# Fitting a nanobody to a bacterial glutaredoxin

How does a binder grip a surface where aromatic rings lie among charged side chains? Rings favor nonpolar cover, while charges and exposed backbone need polar partners or water. This site on a bacterial glutaredoxin, formed by helices, strands and loops, presents both demands to a nanobody.

Target sequence: MTDKVIIYTSPGCPDCAAVKNWLKKNNIQYTEIDITANSNADEAYKKFGVRIAPITVIDDKFFYGTFKDQKPNLEKIFKKS

Starting nanobody: QVQLVESGGGLVQAGGSLRLSCAASGFLDNILRIAWYRQAPGKEREWVAAIPLDDGSIRYADSVKGRFTISRDNAKNTVYLQMNSLKPEDTAVYYCNVVQQKSPSLAIFYWGQGTQVTVSA

Backbone model:
């Protein structure tokens, strides 16, 4: 099975859009959670110790920070030879 | 990496208490968050309590507030869960979980093997 990918995003977030676009271009399915909705920011804080989007969660790992910072990690996971 | 070993589980009557321990070893730099989770038979693993280390604020699931206390002893690299006023609904395998930052934008979850807690009516 392919890894389950969850991305925490916020409205109007350019780095969130960039991560989602990268995932789409690479045919990676993901579930999106709006971190500004409900108690999702506190849920992220409880789960990850971070609460600022984008947060990209894959199995036992997560990436956070800008798309520029996340991209090398995304490539290691999904584009390894 | 990080290795986590839970202990302190067992059989206890409703209303009783248990103290769980989670001994951490290995490379323990840059821990972002410490937590306890539990999993009852036939159910998904659920979050119980957490300490995000950015500000050290403690969070509890509503079902355990006022009964459970998470704490840590940094000298022993050990995390505790004090469980008081136990109910049969608390029966589960309890897991220690930490989040470690591996690089500026990458973090990893580590899990222990779990310890069984059984609360009889």

Numbering runs sequentially along each chain, without an antibody scheme. Every structure and binding outcome here is computed; nothing has been measured.

At the start, the nanobody's CDR1 and CDR2 loops meet the target around Tyr45 to Gly49, while CDR3 pairs backbone to backbone with the target's Asp60, Phe62 and Tyr64. Each round makes substitutions in the nanobody and compares the result with the running best.

## Round 1

CDR2's Pro52 rests on target Tyr45, and CDR3's Gln101 hydrogen-bonds to target Tyr64. How is binding affected by phenylalanine in place of Pro52 and glutamate in place of Gln101?

Prediction: Positively, and this becomes the running best.

Phe52 covers target Lys46 as well as Tyr45, and Glu101 keeps the hydrogen bond. Binder Asp54 takes over from Asp55 in bonding to Tyr45. The ring's broader cover may help, though neither substitution is tested alone.

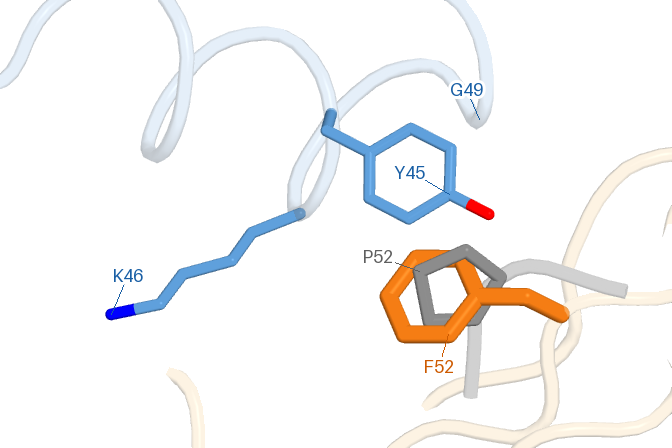
Phenylalanine in place of Pro52 near target Tyr45, Lys46 and Gly49, with the old side chain gray, the new one orange and target residues blue. Each close-up shows one of several predicted models, with close polar atoms joined by dashes; the text counts only contacts that most of the models share.

## Round 2

CDR1's Leu32 leans on target Tyr64, while CDR2's Asp55 grazes target Tyr45. Is binding preserved with methionine in place of Leu32 and glutamate in place of Asp55?

Prediction: Preserved and improved, so both carry forward.

Each longer side chain makes much the same contact as its predecessor, leaving the gain unexplained.

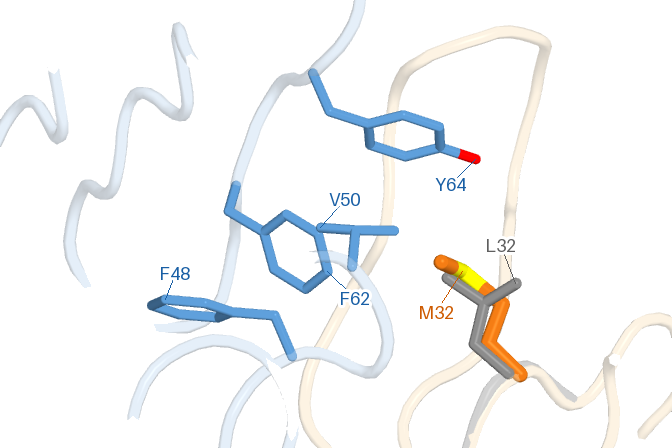
Methionine in place of Leu32 near target Phe48, Val50, Phe62 and Tyr64.

## Round 3

Met32 lies against target Tyr64; CDR3's Ser105 bonds to that residue's backbone and touches target Asp69. What would you expect from valine in place of Met32 and leucine in place of Ser105?

Prediction: Probably much weaker binding.

No reliable bound arrangement emerges, so there are no contacts to interpret. Short, branched valine may lack methionine's reach.

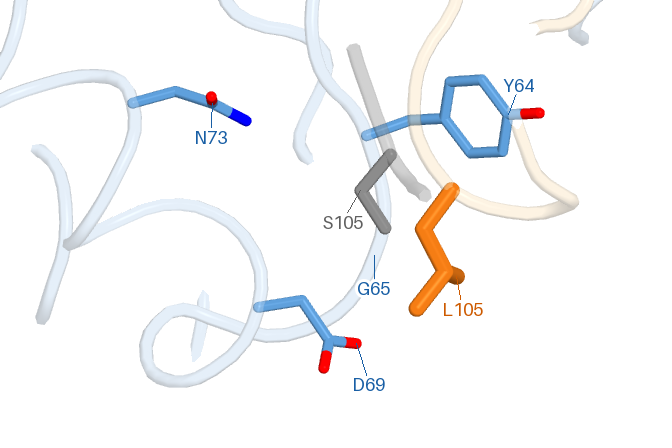
Leucine in place of Ser105 near target Tyr64, Gly65, Asp69 and Asn73.

## Round 4

Met32 touches target Tyr64, and CDR3's Ile108 touches target Lys61. With leucine in place of Met32 and tyrosine in place of Ile108, does the variant or the running best bind more tightly?

Prediction: Neither; they look equivalent, and the running best stays.

Leu32 still reaches Tyr64, and Tyr108 adds target Asp60 without evident benefit. Either long nonpolar side chain seems adequate at 32.

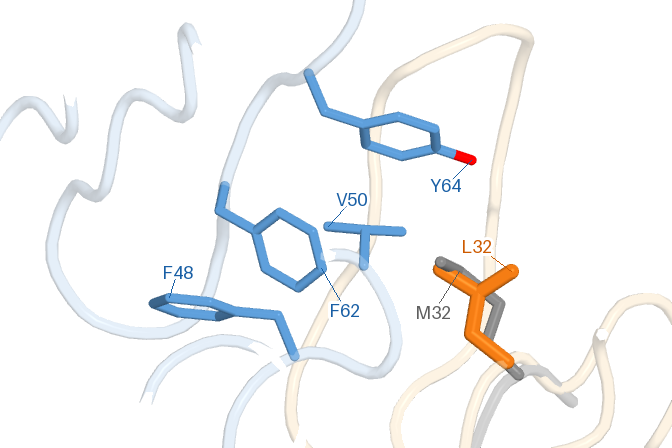
Leucine in place of Met32 near target Phe48, Val50, Phe62 and Tyr64.

## Round 5

In CDR3, Ser105 meets target Tyr64 and Asp69, and Leu106 rests on target Lys61 and Phe63. Are tryptophan in place of Ser105 and methionine in place of Leu106 likely to make the binder stickier?

Prediction: Yes, likely stickier, giving a new running best.

Trp105 keeps the backbone pairing and spreads over target Tyr64, Gly65 and Asp69. Met106 additionally reaches target Asn73, which now bonds to binder Pro104's backbone. Together, a broad ring and a flexible chain plausibly cover this patch better.

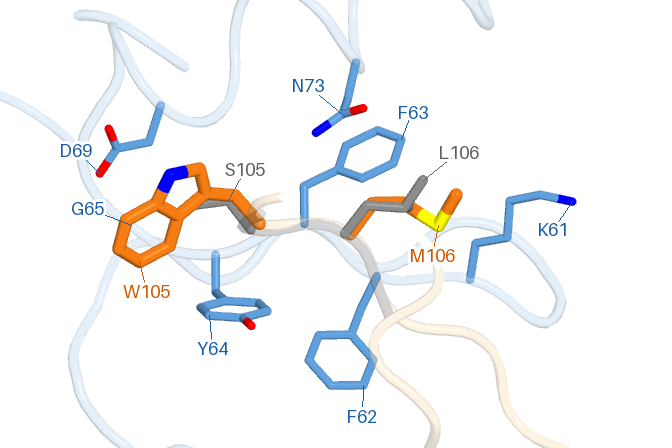
Tryptophan in place of Ser105 and methionine in place of Leu106 near target Lys61 to Gly65, Asp69 and Asn73.

## Round 6

Met32 now contacts target Phe62 and Tyr64. CDR2's Arg59 forms a salt bridge with target Asp42 and lies on Tyr45, though close to the like-charged Arg51. How is binding affected by valine in place of both Met32 and Arg59?

Prediction: Very negatively.

Neither valine holds a steady contact. Binder Asp54 also leaves Tyr45, and Glu55 loses a salt bridge to target Arg51. Lost reach and lost charge could both contribute.

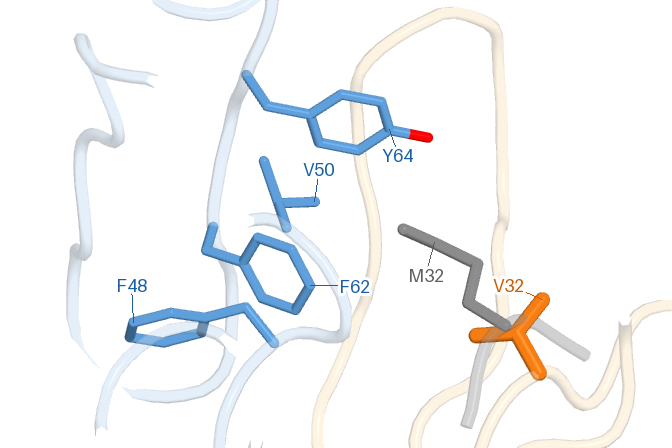
Valine in place of Met32 near target Phe48, Val50, Phe62 and Tyr64.

## Round 7

Again Met32 covers target Phe62 and Tyr64, and Arg59 pairs with target Asp42. Is binding preserved with glutamine in place of Met32 and aspartate in place of Arg59?

Prediction: No, it is greatly reduced.

Gln32 trades nonpolar packing for a hydrogen bond to Tyr64, and Asp59 finds no lasting partner. An acid probably suits the neighborhood of Asp42 poorly, though either substitution could be responsible.

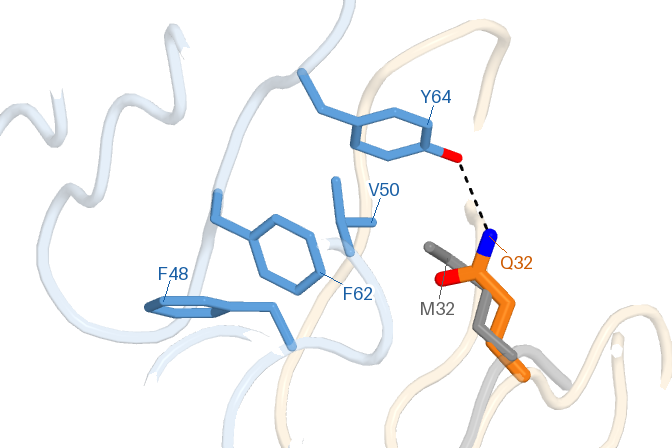
Glutamine in place of Met32 near target Phe48, Val50, Phe62 and Tyr64.

## Round 8

Trp105 covers target Tyr64, Gly65 and Asp69, while CDR3's Phe109 sits against target Lys47, Phe48, Asp60 and Phe62. What would you expect from histidine in place of Trp105 and tyrosine in place of Phe109?

Prediction: Probably weaker binding.

His105 loses Gly65 and Tyr109 loses Lys47, while they gain bonds to the target backbone at Tyr64 and Asp59, respectively. These more polar rings may not repay the cost of shedding water.

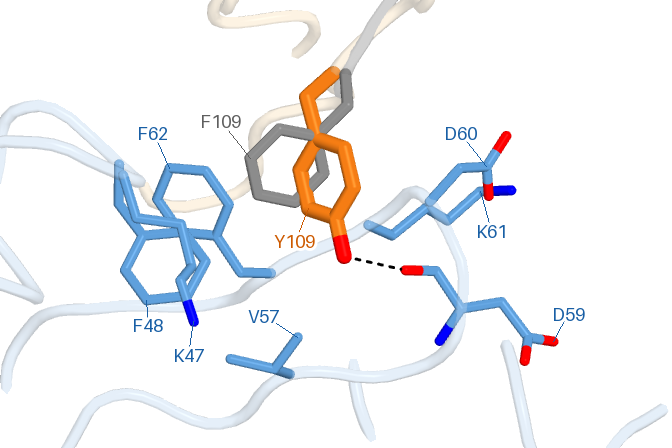
Tyrosine in place of Phe109 near target Lys47, Phe48 and Asp59 to Phe62.

## Round 9

Phe52 covers target Tyr45, Lys46 and Gly49, and CDR3's Pro104 bonds through its backbone to target Asn73. With tyrosine in place of Phe52 and phenylalanine in place of Pro104, which design binds more tightly?

Prediction: The running best does, by far.

Phe104 keeps the bond. Tyr52 bonds to Tyr45's backbone but leaves Lys46, and binder Asp54 loses Tyr45. The added hydroxyl may shift CDR2, or CDR3 may miss proline's stiffness.

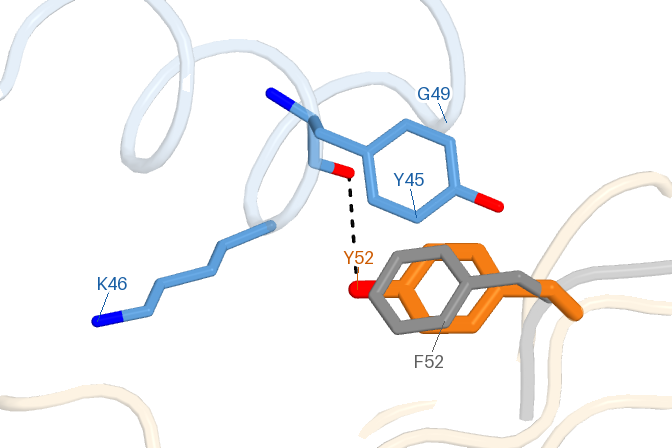
Tyrosine in place of Phe52 near target Tyr45, Lys46 and Gly49.

## Round 10

CDR1's Arg33 bonds to target Lys47's backbone and touches Gly49; Glu101 bonds to target Tyr64. Is lysine in place of both Arg33 and Glu101 likely to make the binder stickier?

Prediction: No, likely unchanged, so the running best stays.

Lys33 bonds to the backbone of target Lys46 and Lys47, suggesting that another long, positive donor can serve. Lys101 only brushes Tyr64, so that hydrogen bond looks dispensable.

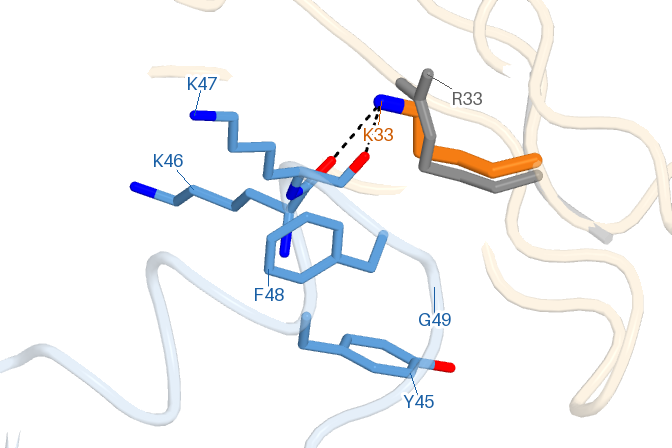
Lysine in place of Arg33 near target Tyr45 to Gly49.

## Round 11

Trp105 lies over target Tyr64, Gly65 and Asp69, and Met106 over target Lys61, Phe63 and Asn73. How is binding affected by methionine in place of Trp105 and glutamine in place of Met106?

Prediction: Negatively, by a wide margin.

Contacts with Gly65 and Lys61 disappear, as does binder Pro104's bond to Asn73. Removing the ring while putting a polar amide beside Phe63 plausibly loosens this part of CDR3.

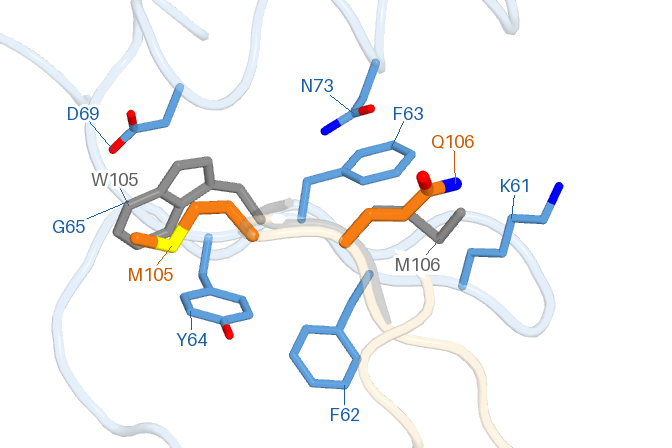
Methionine in place of Trp105 and glutamine in place of Met106 near target Lys61 to Gly65, Asp69 and Asn73.

## Round 12

Arg33 contacts target Lys47 and Gly49, and Pro104 bonds to target Asn73. Is binding preserved with tyrosine in place of Arg33 and alanine in place of Pro104?

Prediction: No, it is sharply reduced.

Tyr33 moves to target Lys46, while Ala104 retains the backbone bond. A rigid, neutral ring may be a poor stand-in for arginine, but proline's shaping of the loop is also gone.

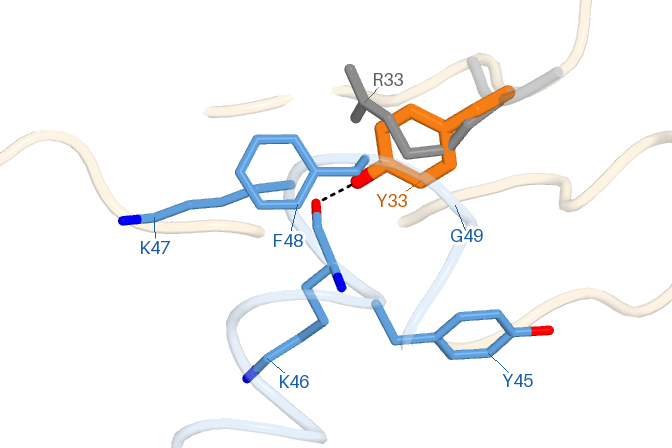
Tyrosine in place of Arg33 near target Tyr45 to Gly49.

## Round 13

Arg33 bonds to target Lys47's backbone, and Phe109 nestles among target Lys47, Phe48, Asp60 and Phe62. What would you expect from glutamate in place of Arg33 and alanine in place of Phe109?

Prediction: Probably far weaker binding.

Glu33 bonds to target Gly49's backbone instead, and Ala109 keeps only its backbone pairing with Asp60. Glutamate cannot normally donate to a carbonyl as arginine does, which may matter alongside the lost packing.

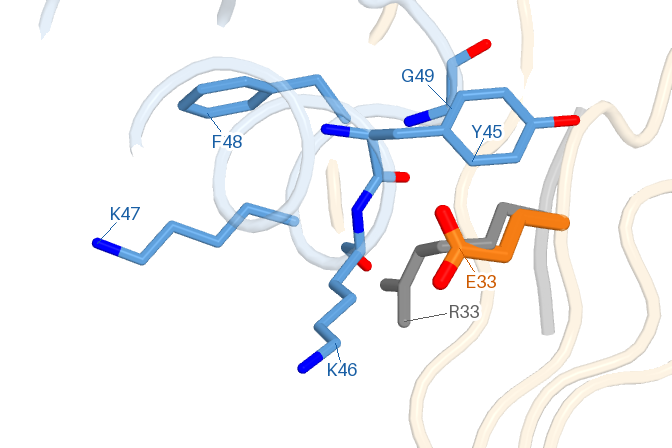
Glutamate in place of Arg33 near target Tyr45 to Gly49.

## Round 14

CDR3's Ala107 pairs with and rests on target Phe62, which Phe109 also touches. With glutamine in place of Ala107 and serine in place of Phe109, which design binds more tightly?

Prediction: The running best, by a large margin.

Backbone pairing survives, but Ser109 makes no packing contacts. Gln107 extends to target Tyr64, while binder Met32 loses both Phe62 and Tyr64. The longer glutamine may crowd methionine out.

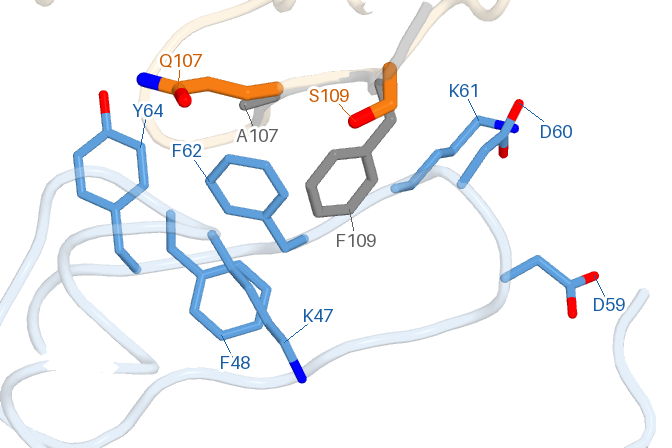
Glutamine in place of Ala107 and serine in place of Phe109 near target Lys47, Phe48, Asp59 to Phe62 and Tyr64.

## Round 15

Trp105 covers target Tyr64, Gly65 and Asp69, and Phe109 packs around target Phe48 and Phe62. Are phenylalanine in place of Trp105 and glutamine in place of Phe109 likely to make the binder stickier?

Prediction: No, likely about the same, and the running best stays.

Phe105 retains Tyr64 and Asp69. Gln109 keeps only backbone pairing with target Asp60, while binder Val99 picks up Phe48. A ring at 109 thus seems optional here, which cautions against blaming its removal alone for earlier losses.

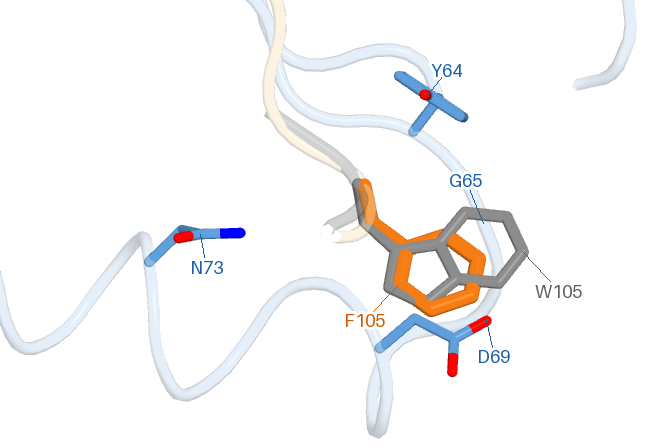
Phenylalanine in place of Trp105 near target Tyr64, Gly65, Asp69 and Asn73.

## Round 16

Phe52 covers target Tyr45, Lys46 and Gly49, and Trp105 covers target Tyr64, Gly65 and Asp69. How is binding affected by lysine in place of Phe52 and tyrosine in place of Trp105?

Prediction: Very negatively.

Lys52 scarcely reaches Tyr45, and binder Asp54 lets go of it. Tyr105 makes the contacts that phenylalanine did, so suspicion falls on exchanging the ring at 52 for a positive charge near Lys46.

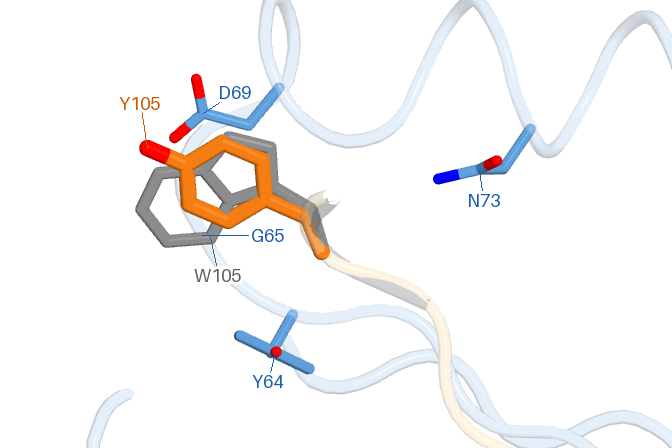
Tyrosine in place of Trp105 near target Tyr64, Gly65, Asp69 and Asn73.

## Round 17

CDR3's Val99 and Ala107 both rest on target Phe62. Is binding preserved with methionine in place of Val99 and phenylalanine in place of Ala107?

Prediction: No, it is greatly reduced.

The complex has no dependable modelled arrangement. Enlarging both side chains may overfill the space around Phe62, but there are no contacts to confirm it.

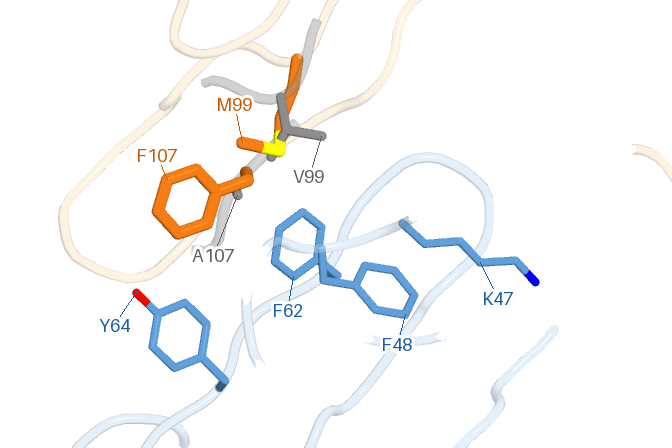
Methionine in place of Val99 and phenylalanine in place of Ala107 near target Lys47, Phe48, Phe62 and Tyr64.

## What this target wants

The overall best is the round 5 design, which carries Met32, Phe52, Glu55, Glu101, Trp105 and Met106. It is predicted to bind far better than the start, with a confidently modelled interface.

Final nanobody: QVQLVESGGGLVQAGGSLRLSCAASGFLDNIMRIAWYRQAPGKEREWVAAIFLDEGSIRYADSVKGRFTISRDNAKNTVYLQMNSLKPEDTAVYYCNVVQEKSPWMAIFYWGQGTQVTVSA

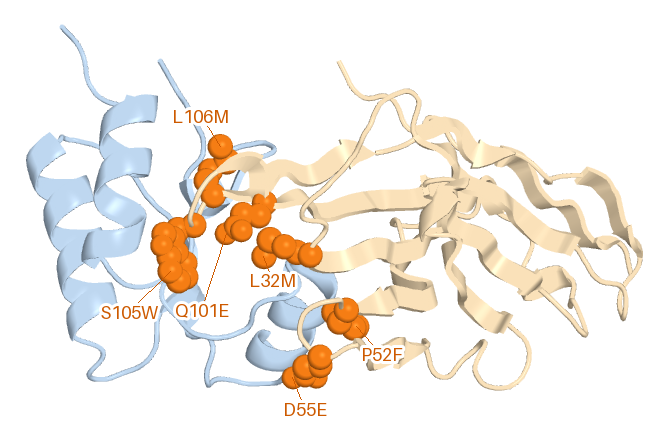
The final complex, target pale blue and binder pale orange, with side chains that differ from the start as orange spheres.

Because substitutions come in pairs, each position's preference remains an inference. Along the target's Asp42 to Gly49 stretch, the predictions favor phenylalanine at binder position 52, arginine or lysine at 33 to bond with the backbone, and arginine at 59 opposite Asp42. Binder Asp54 and Glu55 add bonds to target Tyr45, and Glu55 pairs with target Arg51.

Along the target's Asp60 to Tyr64 stretch, they favor backbone pairing through binder positions 105, 107 and 109. Around it go tryptophan or phenylalanine at 105, methionine at 106, methionine or leucine at 32, proline at 104, and compact residues at 99 and 107. Positions 101 and 108 look more forgiving, and 109 accepts glutamine alongside Phe105.

The predictions argue against valine at 32, tyrosine or lysine at 52, losing the positive charge at 33 or 59, and extra bulk against target Phe62. They also give little reason to trade a snug nonpolar contact for an added hydrogen bond.